# Side-chain substitutions in a nanobody designed against a YraN family protein

The site on this YraN family protein from Senegalimassilia poses a mixed chemical problem. Arginines lie among hydrophobic side chains on a surface built from helix, strand and loop, so a binder must accommodate charge, nonpolar surface and polar backbone together. The binder is a 120-residue nanobody (VHH). All structures and binding effects described here are computed estimates that await experimental confirmation.

Target sequence: MVGIDTQHEAEGIAARFLTRHGYEIIARRWRCPSGTADIIARDSEELVFAGVAASRKAHPAARPVDSEKRARLESVAAAFTSRYDAECIPFRFDVVSVVIYDGSDRAMIRHHINALG

Starting binder sequence: EVQLVESGGGLVQPGGSLRLSCAASGFTFSSYDMAWFRQAPGKEREFVAESSTSGKTKYGASVVGRFTMSRDDSKNTVYLQMNSLRAEDTAVYYCAAGETEGGILELLYWGQGTLVTVSS

A model of the two together, with the target as the first chain:
Amino acid sequence: MVGIDTQHEAEGIAARFLTRHGYEIIARRWRCPSGTADIIARDSEELVFAGVAASRKAHPAARPVDSEKRARLESVAAAFTSRYDAECIPFRFDVVSVVIYDGSDRAMIRHHINALG
Amino acid sequence: EVQLVESGGGLVQPGGSLRLSCAASGFTFSSYDMAWFRQAPGKEREFVAESSTSGKTKYGASVVGRFTMSRDDSKNTVYLQMNSLRAEDTAVYYCAAGETEGGILELLYWGQGTLVTVSS
Repeated sequence: MVGIDTQHEAEGIAARFLTRHGYEIIARRWRCPSGTADIIARDSEELVFAGVAASRKAHPAARPVDSEKRARLESVAAAFTSRYDAECIPFRFDVVSVVIYDGSDRAMIRHHINALG
Repeated sequence: EVQLVESGGGLVQPGGSLRLSCAASGFTFSSYDMAWFRQAPGKEREFVAESSTSGKTKYGASVVGRFTMSRDDSKNTVYLQMNSLRAEDTAVYYCAAGETEGGILELLYWGQGTLVTVSS
């Protein structure tokens, strides 16, 4: 578990990364009773709920998400789409892994499209 | 498609030298900062060297004075000359390419790595 400052720094890196790669950032740290979406973005015609996995240790790949965590993420997506009248818009879950090195001077970024299925 | 392919790894004795290469394709090579990282078994990936688009080089404290990074834009290739090798330099060496944004080098592309073993 990384500290909140490391998580927020990684979220900023991820959002800028997605913007540079053609995504429109719709919301950050969007909260509802069932949880928080780190980044909500749009990839042409699809909503993207991107979780940011921050670390100061190398990660070889995105970690599996258990069924309970997946259910929470699906509930967050449902809350967002209901609140903003977007139920007919397809969505997916991505992970952006950010590893921060050398006192935040360097970061590794990996984007795992459709990482939760 | 962006590709970074490292080569030149192998077995070498302490005090020896080795030169790693990383061939890049799929992006405008001169527009990206290039870096070498390494990861020893059971340890975190650590910074080794960086060559910025401005021509500046930087080195990790554990390798400064022993390793030299260079780039050849005509061949889309970066090199890491490793001298005075020590057992502690045993690691998988990774080439990476990125852009500096907000004072942070953001490493977007990584190679598969090349193994360097320094052993008697």

Numbering is sequential along each chain and follows no antibody scheme. In the starting model, binder CDR3 residues 104–108 run along the target strand spanning D105–I109, and binder framework residues F37, R45 and W110 lie against target Y101. Each mutant is built on and compared with the reference, the best design up to that point.

## 1. L105K

With L105K in place, the binder is predicted to underperform the reference by a wide margin. Binder L105, in CDR3, forms backbone hydrogen bonds with target D105 and A107 and rests against target R106. The mutant has no reliable bound model. Lysine could make the same backbone bonds, so the likely difficulty is its side chain, which replaces a branched hydrocarbon with a positive charge near an arginine.

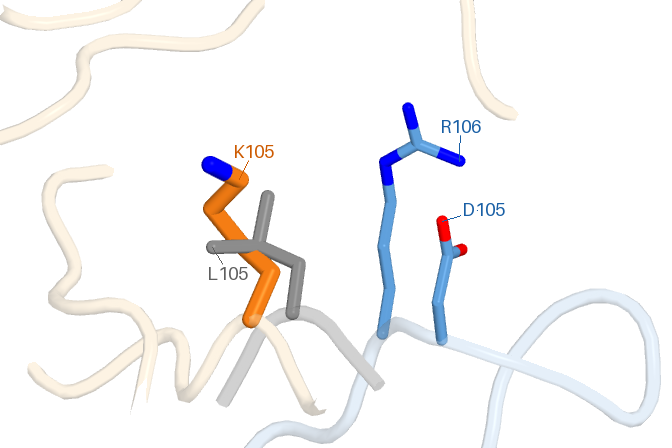
Binder L105K beside target D105 and R106, with the old side chain in gray, the new one in orange and target residues in blue. Here and below, any dashes link polar atoms that lie close in one sampled model; the text follows the consensus of the predictions, so the two can differ.

## 2. E101D/E106I

Introducing E101D/E106I into CDR3 raises the predicted affinity for the target. Binder E101 only grazes target R16 and R20, whereas the shorter D101 forms salt bridges with both helical arginines. Binder I106 gives up the glutamate's salt bridge to R20 but keeps its contact with target I109, now pairing two hydrophobic side chains. Binder E99 also gains close contact with R20.

The charges and nonpolar surfaces seem better matched, although the contributions of the two substitutions cannot be separated. This mutant becomes the reference.

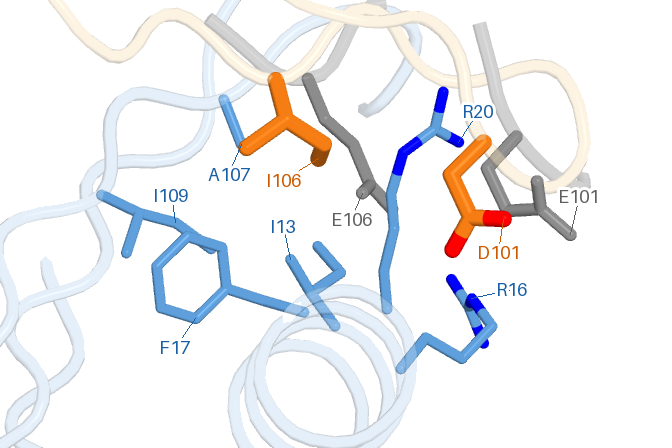
Binder E101D and E106I near target I13, R16, F17, R20 and I109.

## 3. E50L/I106F/L107F

Carrying E50L/I106F/L107F, the binder is expected to bind far worse than the reference. Binder E50, in CDR2, normally forms a salt bridge with target R106. In CDR3, I106 contacts target I109, while L107 lies against target A107 and makes backbone hydrogen bonds to A107 and I109. No dependable complex emerges for the mutant. Loss of the acid and crowding by the aromatic rings are both plausible causes.

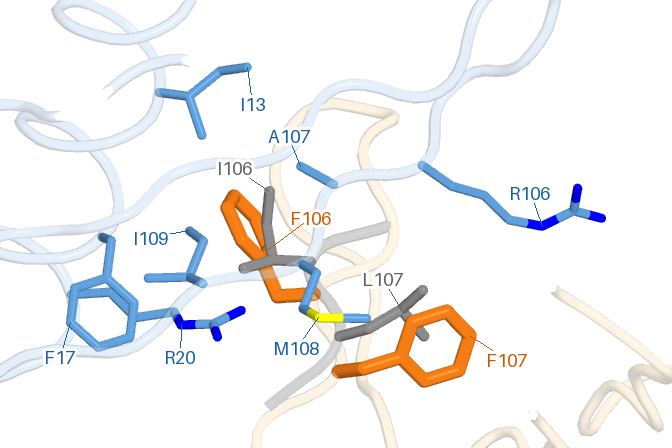
Binder I106F and L107F with target residues including F17, A107, M108 and I109.

## 4. K58N/L105A/L107I

The K58N/L105A/L107I mutant is predicted to be a much poorer binder than the reference. K58N removes a CDR2 positive charge close to target R106, which in principle relieves repulsion. However, L105A shortens one of the leucines that pair with the target strand, and L107I moves the other's branch point next to the backbone. The mutant cannot be placed on the target with confidence, so any benefit of K58N remains unknown.

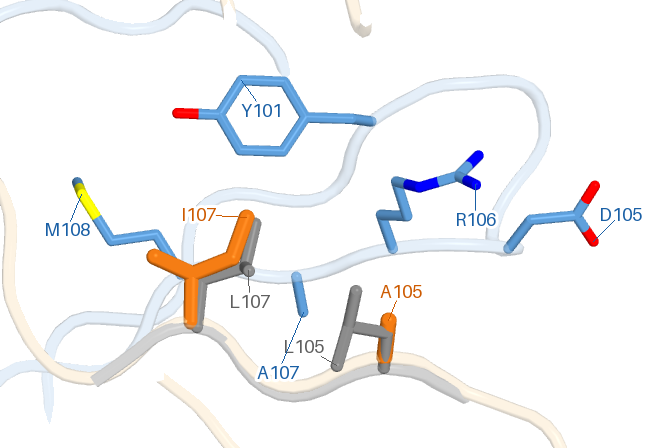
Binder L105A and L107I beside target Y101, D105, R106, A107 and M108.

## 5. S54G

Here S54G is examined, and predicted binding is essentially unaffected. Neither serine nor glycine at this CDR2 position makes a persistent contact with the target, which is consistent with the hydroxyl being dispensable. The reference is retained.

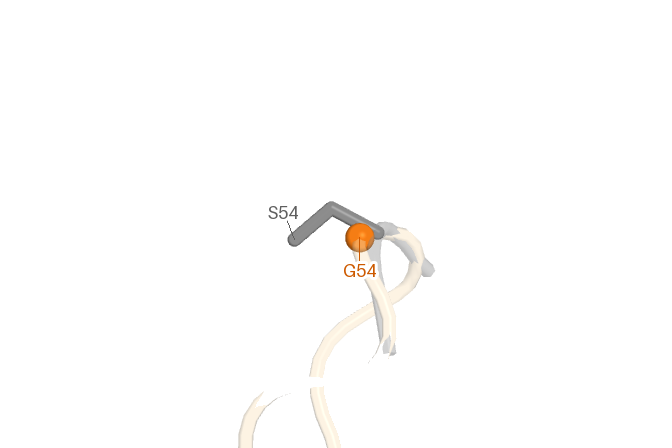
Binder S54G, with no target residue near enough to be drawn.

## 6. L107F

With L107F alone, the binder appears in the calculations to underperform the reference. F107 preserves the backbone hydrogen bonds to target A107 and I109 but loses the leucine's close fit against A107. The framework contacts also change: binder F37 and R45 gain target M108, binder E44 gains target H59, and binder F47 loses target R106. The ring may be accommodated only through a less favorable seating of the nanobody. The substitution is not kept.

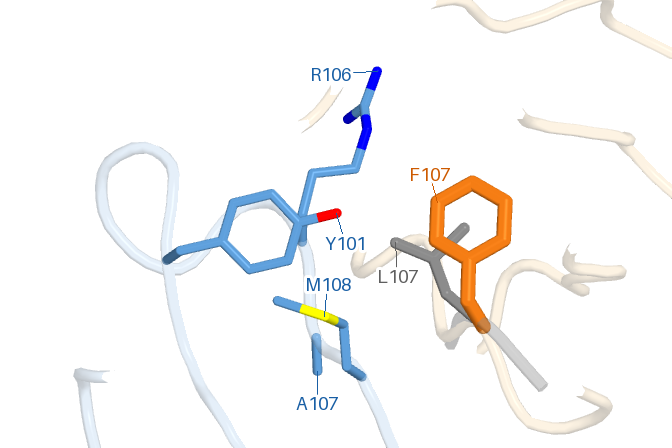
Binder L107F among target Y101, R106, A107 and M108.

## 7. E50W

Introducing E50W sharply lowers the computed affinity, and no credible bound arrangement is found. Tryptophan removes the carboxylate that pairs with target R106. An indole can stack against arginine, but there is no sign that it compensates here. Together with the E50L-containing mutant, this suggests a need for the salt bridge, although tryptophan's bulk may add to the penalty.

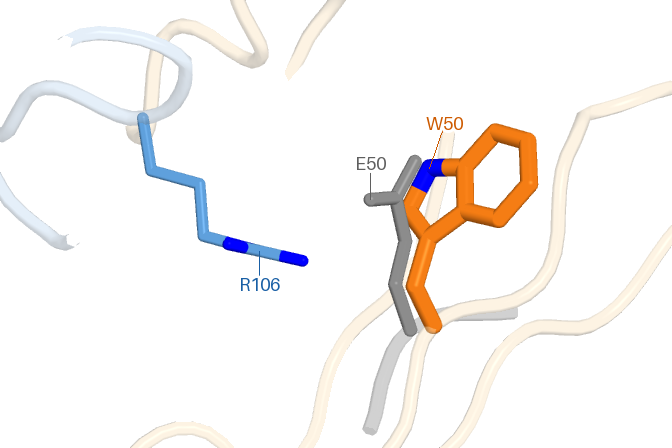
Binder E50W next to target R106.

## 8. E50W/I104L/L105F

Carrying E50W/I104L/L105F, the binder is predicted to bind far worse than the reference. I104L reshapes a CDR3 side chain that touches target I13, D105 and R106, and L105F places a ring beside R106. The complex is too uncertain for new contacts to be assigned. Because E50W is heavily penalized by itself, the result shows only that the other substitutions do not rescue it.

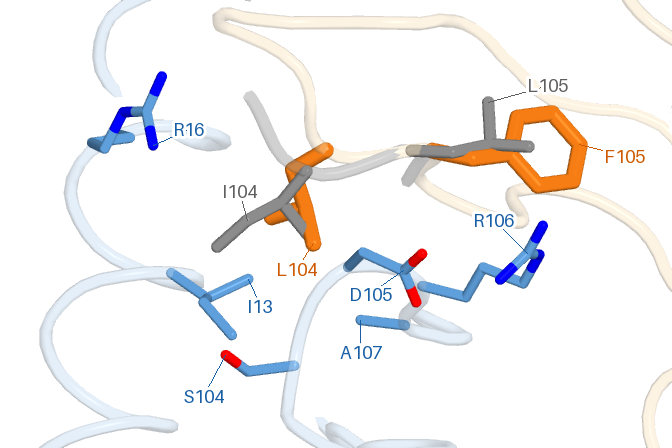
Binder I104L and L105F near target I13, D105, R106 and A107.

## 9. I104T

The I104T mutant is modelled to be about as good a binder as the reference. Threonine keeps isoleucine's β-branch and its contacts with target D105 and R106. It loses the hydrophobic contact with target I13 but gains a hydrogen bond to the backbone of target S104. These changes may roughly cancel, and I104 stays in the reference.

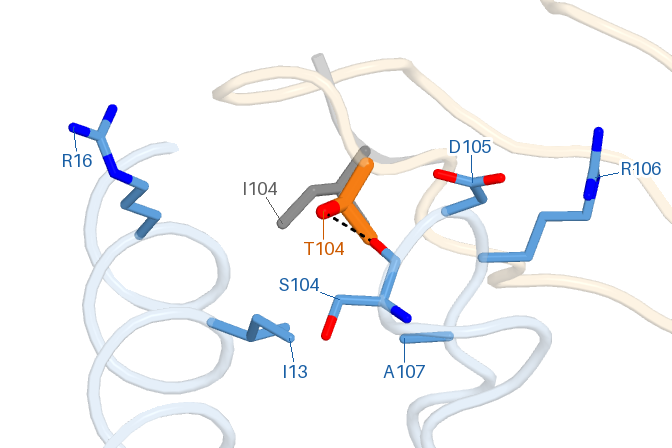
Binder I104T with target I13, S104, D105 and R106.

## 10. D101Q/L105Y/I106R

Here D101Q/L105Y/I106R is examined, and predicted binding is greatly diminished. Glutamine removes the charge that binder D101 offers to target R16 and R20. Tyrosine enlarges binder position 105, and arginine puts a cation where binder I106 meets target I109. Each could be unfavorable, but the mutant yields no trustworthy complex and the effects cannot be apportioned.

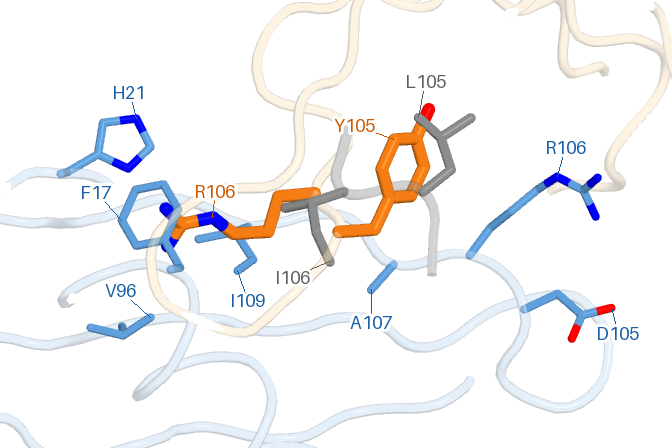
Binder L105Y and I106R, laid onto the earlier design's pose, near target F17, H21, D105, R106 and I109.

## 11. I104F/L105F/I106V

With I104F/L105F/I106V in place, the binder is expected to fall far short of the reference. Rings replace the aliphatic side chains next to target D105 and R106, and the binder residue facing target I109 loses a carbon. No binding mode is well supported. Crowding along the target strand is possible, and a change at L105 again accompanies a large predicted loss.

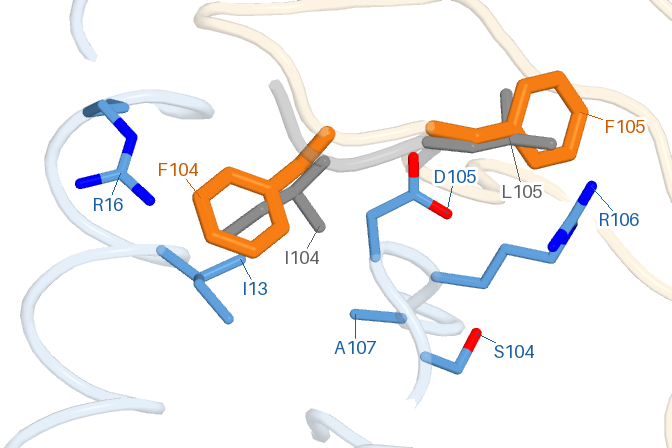
Binder I104F and L105F beside target I13, S104, D105 and R106.

## 12. T100I/I106V

Introducing T100I/I106V into CDR3 lowers the predicted affinity. Binder T100 makes only glancing contact with target R20, and I100 has no lasting contact at all. Binder V106 still meets target I109. The smaller valine may cover that surface less completely, or isoleucine at 100 may suit the loop poorly, but the contacts do not distinguish these explanations. Neither substitution is kept.

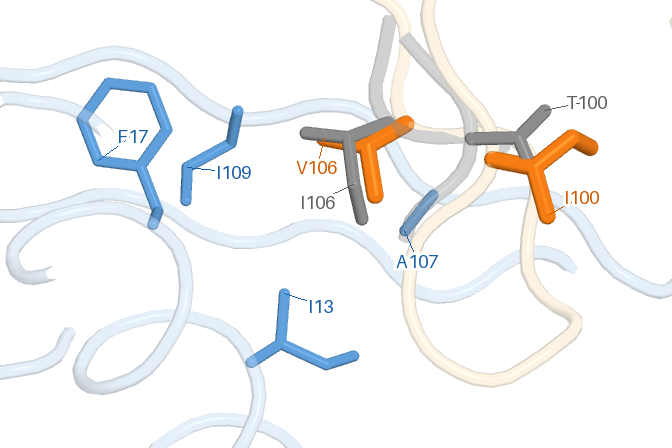
Binder T100I and I106V, shown with target I13, F17, A107 and I109.

## 13. T53R/T57A/G103K

Carrying T53R/T57A/G103K, the binder is computed to bind better than the reference. Binder CDR2 positions 53 and 57 make no sustained target contact before or after, and K103 in CDR3, like the glycine, only brushes target D105. Elsewhere, binder E44 gains a hydrogen bond to the backbone of target A58, and binder E99 gains one to target H21. Binder L105 loses its side-chain contact with target R106.

The benefit may be indirect, perhaps through loop conformation, and cannot be assigned to one substitution. All three enter the new reference.

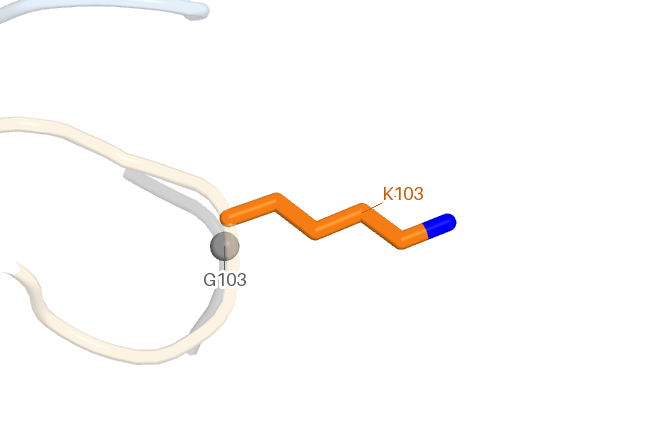
Binder G103K, with no target residue within drawing range.

## 14. L107F

On the updated background, the L107F mutant is again predicted to be a worse binder than the reference. The backbone bonds to target A107 and I109 persist, and the ring now contacts target R106, which binder F37 no longer does. Binder I106 gains target I13, while binder K103 approaches the like-charged target R16.

The leucine in this reference already lacks a side-chain contact with A107, so losing that contact cannot explain both L107F results. A shared explanation may be that the larger ring disturbs neighboring interactions. L107 is retained.

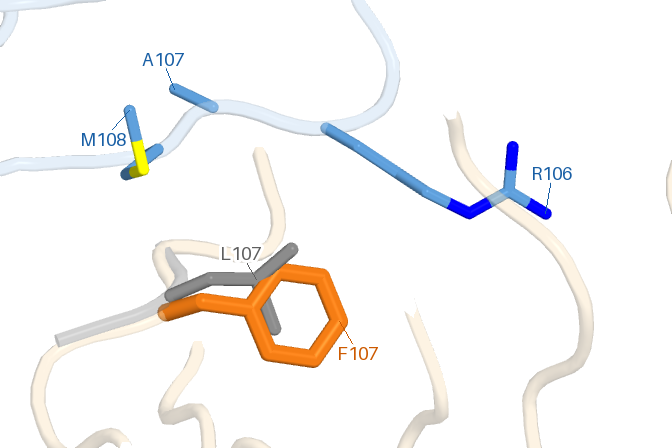
Binder L107F beside target R106, A107 and M108.

## 15. T100K

Here T100K is examined, and predicted binding is enhanced. In the current reference, binder T100 has no stable target contact, and K100 comes only marginally within reach of target R20. The contacts do not explain the gain, particularly as both side chains are positive. This mutant becomes the reference.

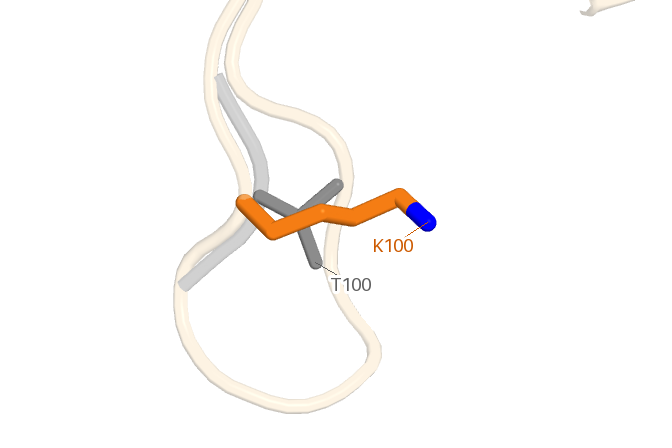
Binder T100K, with no target residue close enough to be shown.

## 16. L105W/L108I

With L105W/L108I in place, the binder is predicted to underperform the reference severely. Tryptophan adds considerable bulk where binder L105 hydrogen-bonds through its backbone to target D105 and A107. L108I alters the branching of the binder side chain that lies against target F17. The model settles on no reliable complex. The result fits the other mutants at position 105, though L108I may also contribute.

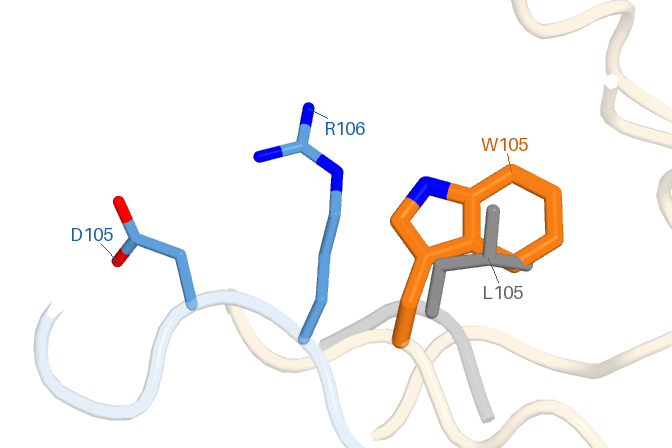
Binder L105W next to target D105 and R106.

## Overall design and requirements of the site

The best design is that of mutant 15, which carries T53R/T57A/T100K/E101D/G103K/E106I relative to the start. Its predicted binding is far better than the starting binder's, and its modelled interface is of moderate confidence.

Final binder sequence: EVQLVESGGGLVQPGGSLRLSCAASGFTFSSYDMAWFRQAPGKEREFVAESSRSGKAKYGASVVGRFTMSRDDSKNTVYLQMNSLRAEDTAVYYCAAGEKDGKILILLYWGQGTLVTVSS

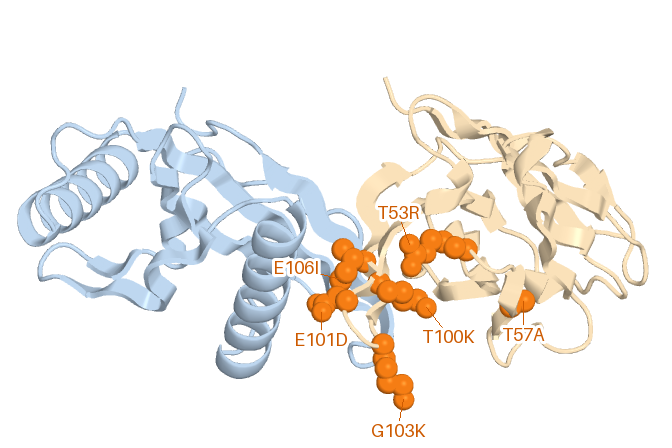
The final complex, with the target in pale blue, the binder in pale orange and side chains that differ from the start as orange spheres.

The predictions favor a CDR3 that pairs with the target strand through the backbones of binder L105 and L107, with leucine at both positions. Every mutant altering L105 fares much worse, although only lysine is tested alone and the final contacts do not explain the preference. Around this core, binder I106 covers target I109 and binder L108 meets target F17. Position 104 accepts isoleucine or threonine. Binder framework residues F37, F47 and W110 contact target Y101, R106 and M108, respectively.

The models also favor acids facing the target's arginines: binder E50 at R106, E99 at R20 and D101 at both R16 and R20. Lysine is favored at binder position 100, as is the combination R53/A57/K103, for reasons that direct contacts leave unclear. The changes the predictions argue against are replacing L105, putting phenylalanine at 107 and exchanging E50 for a hydrophobic residue.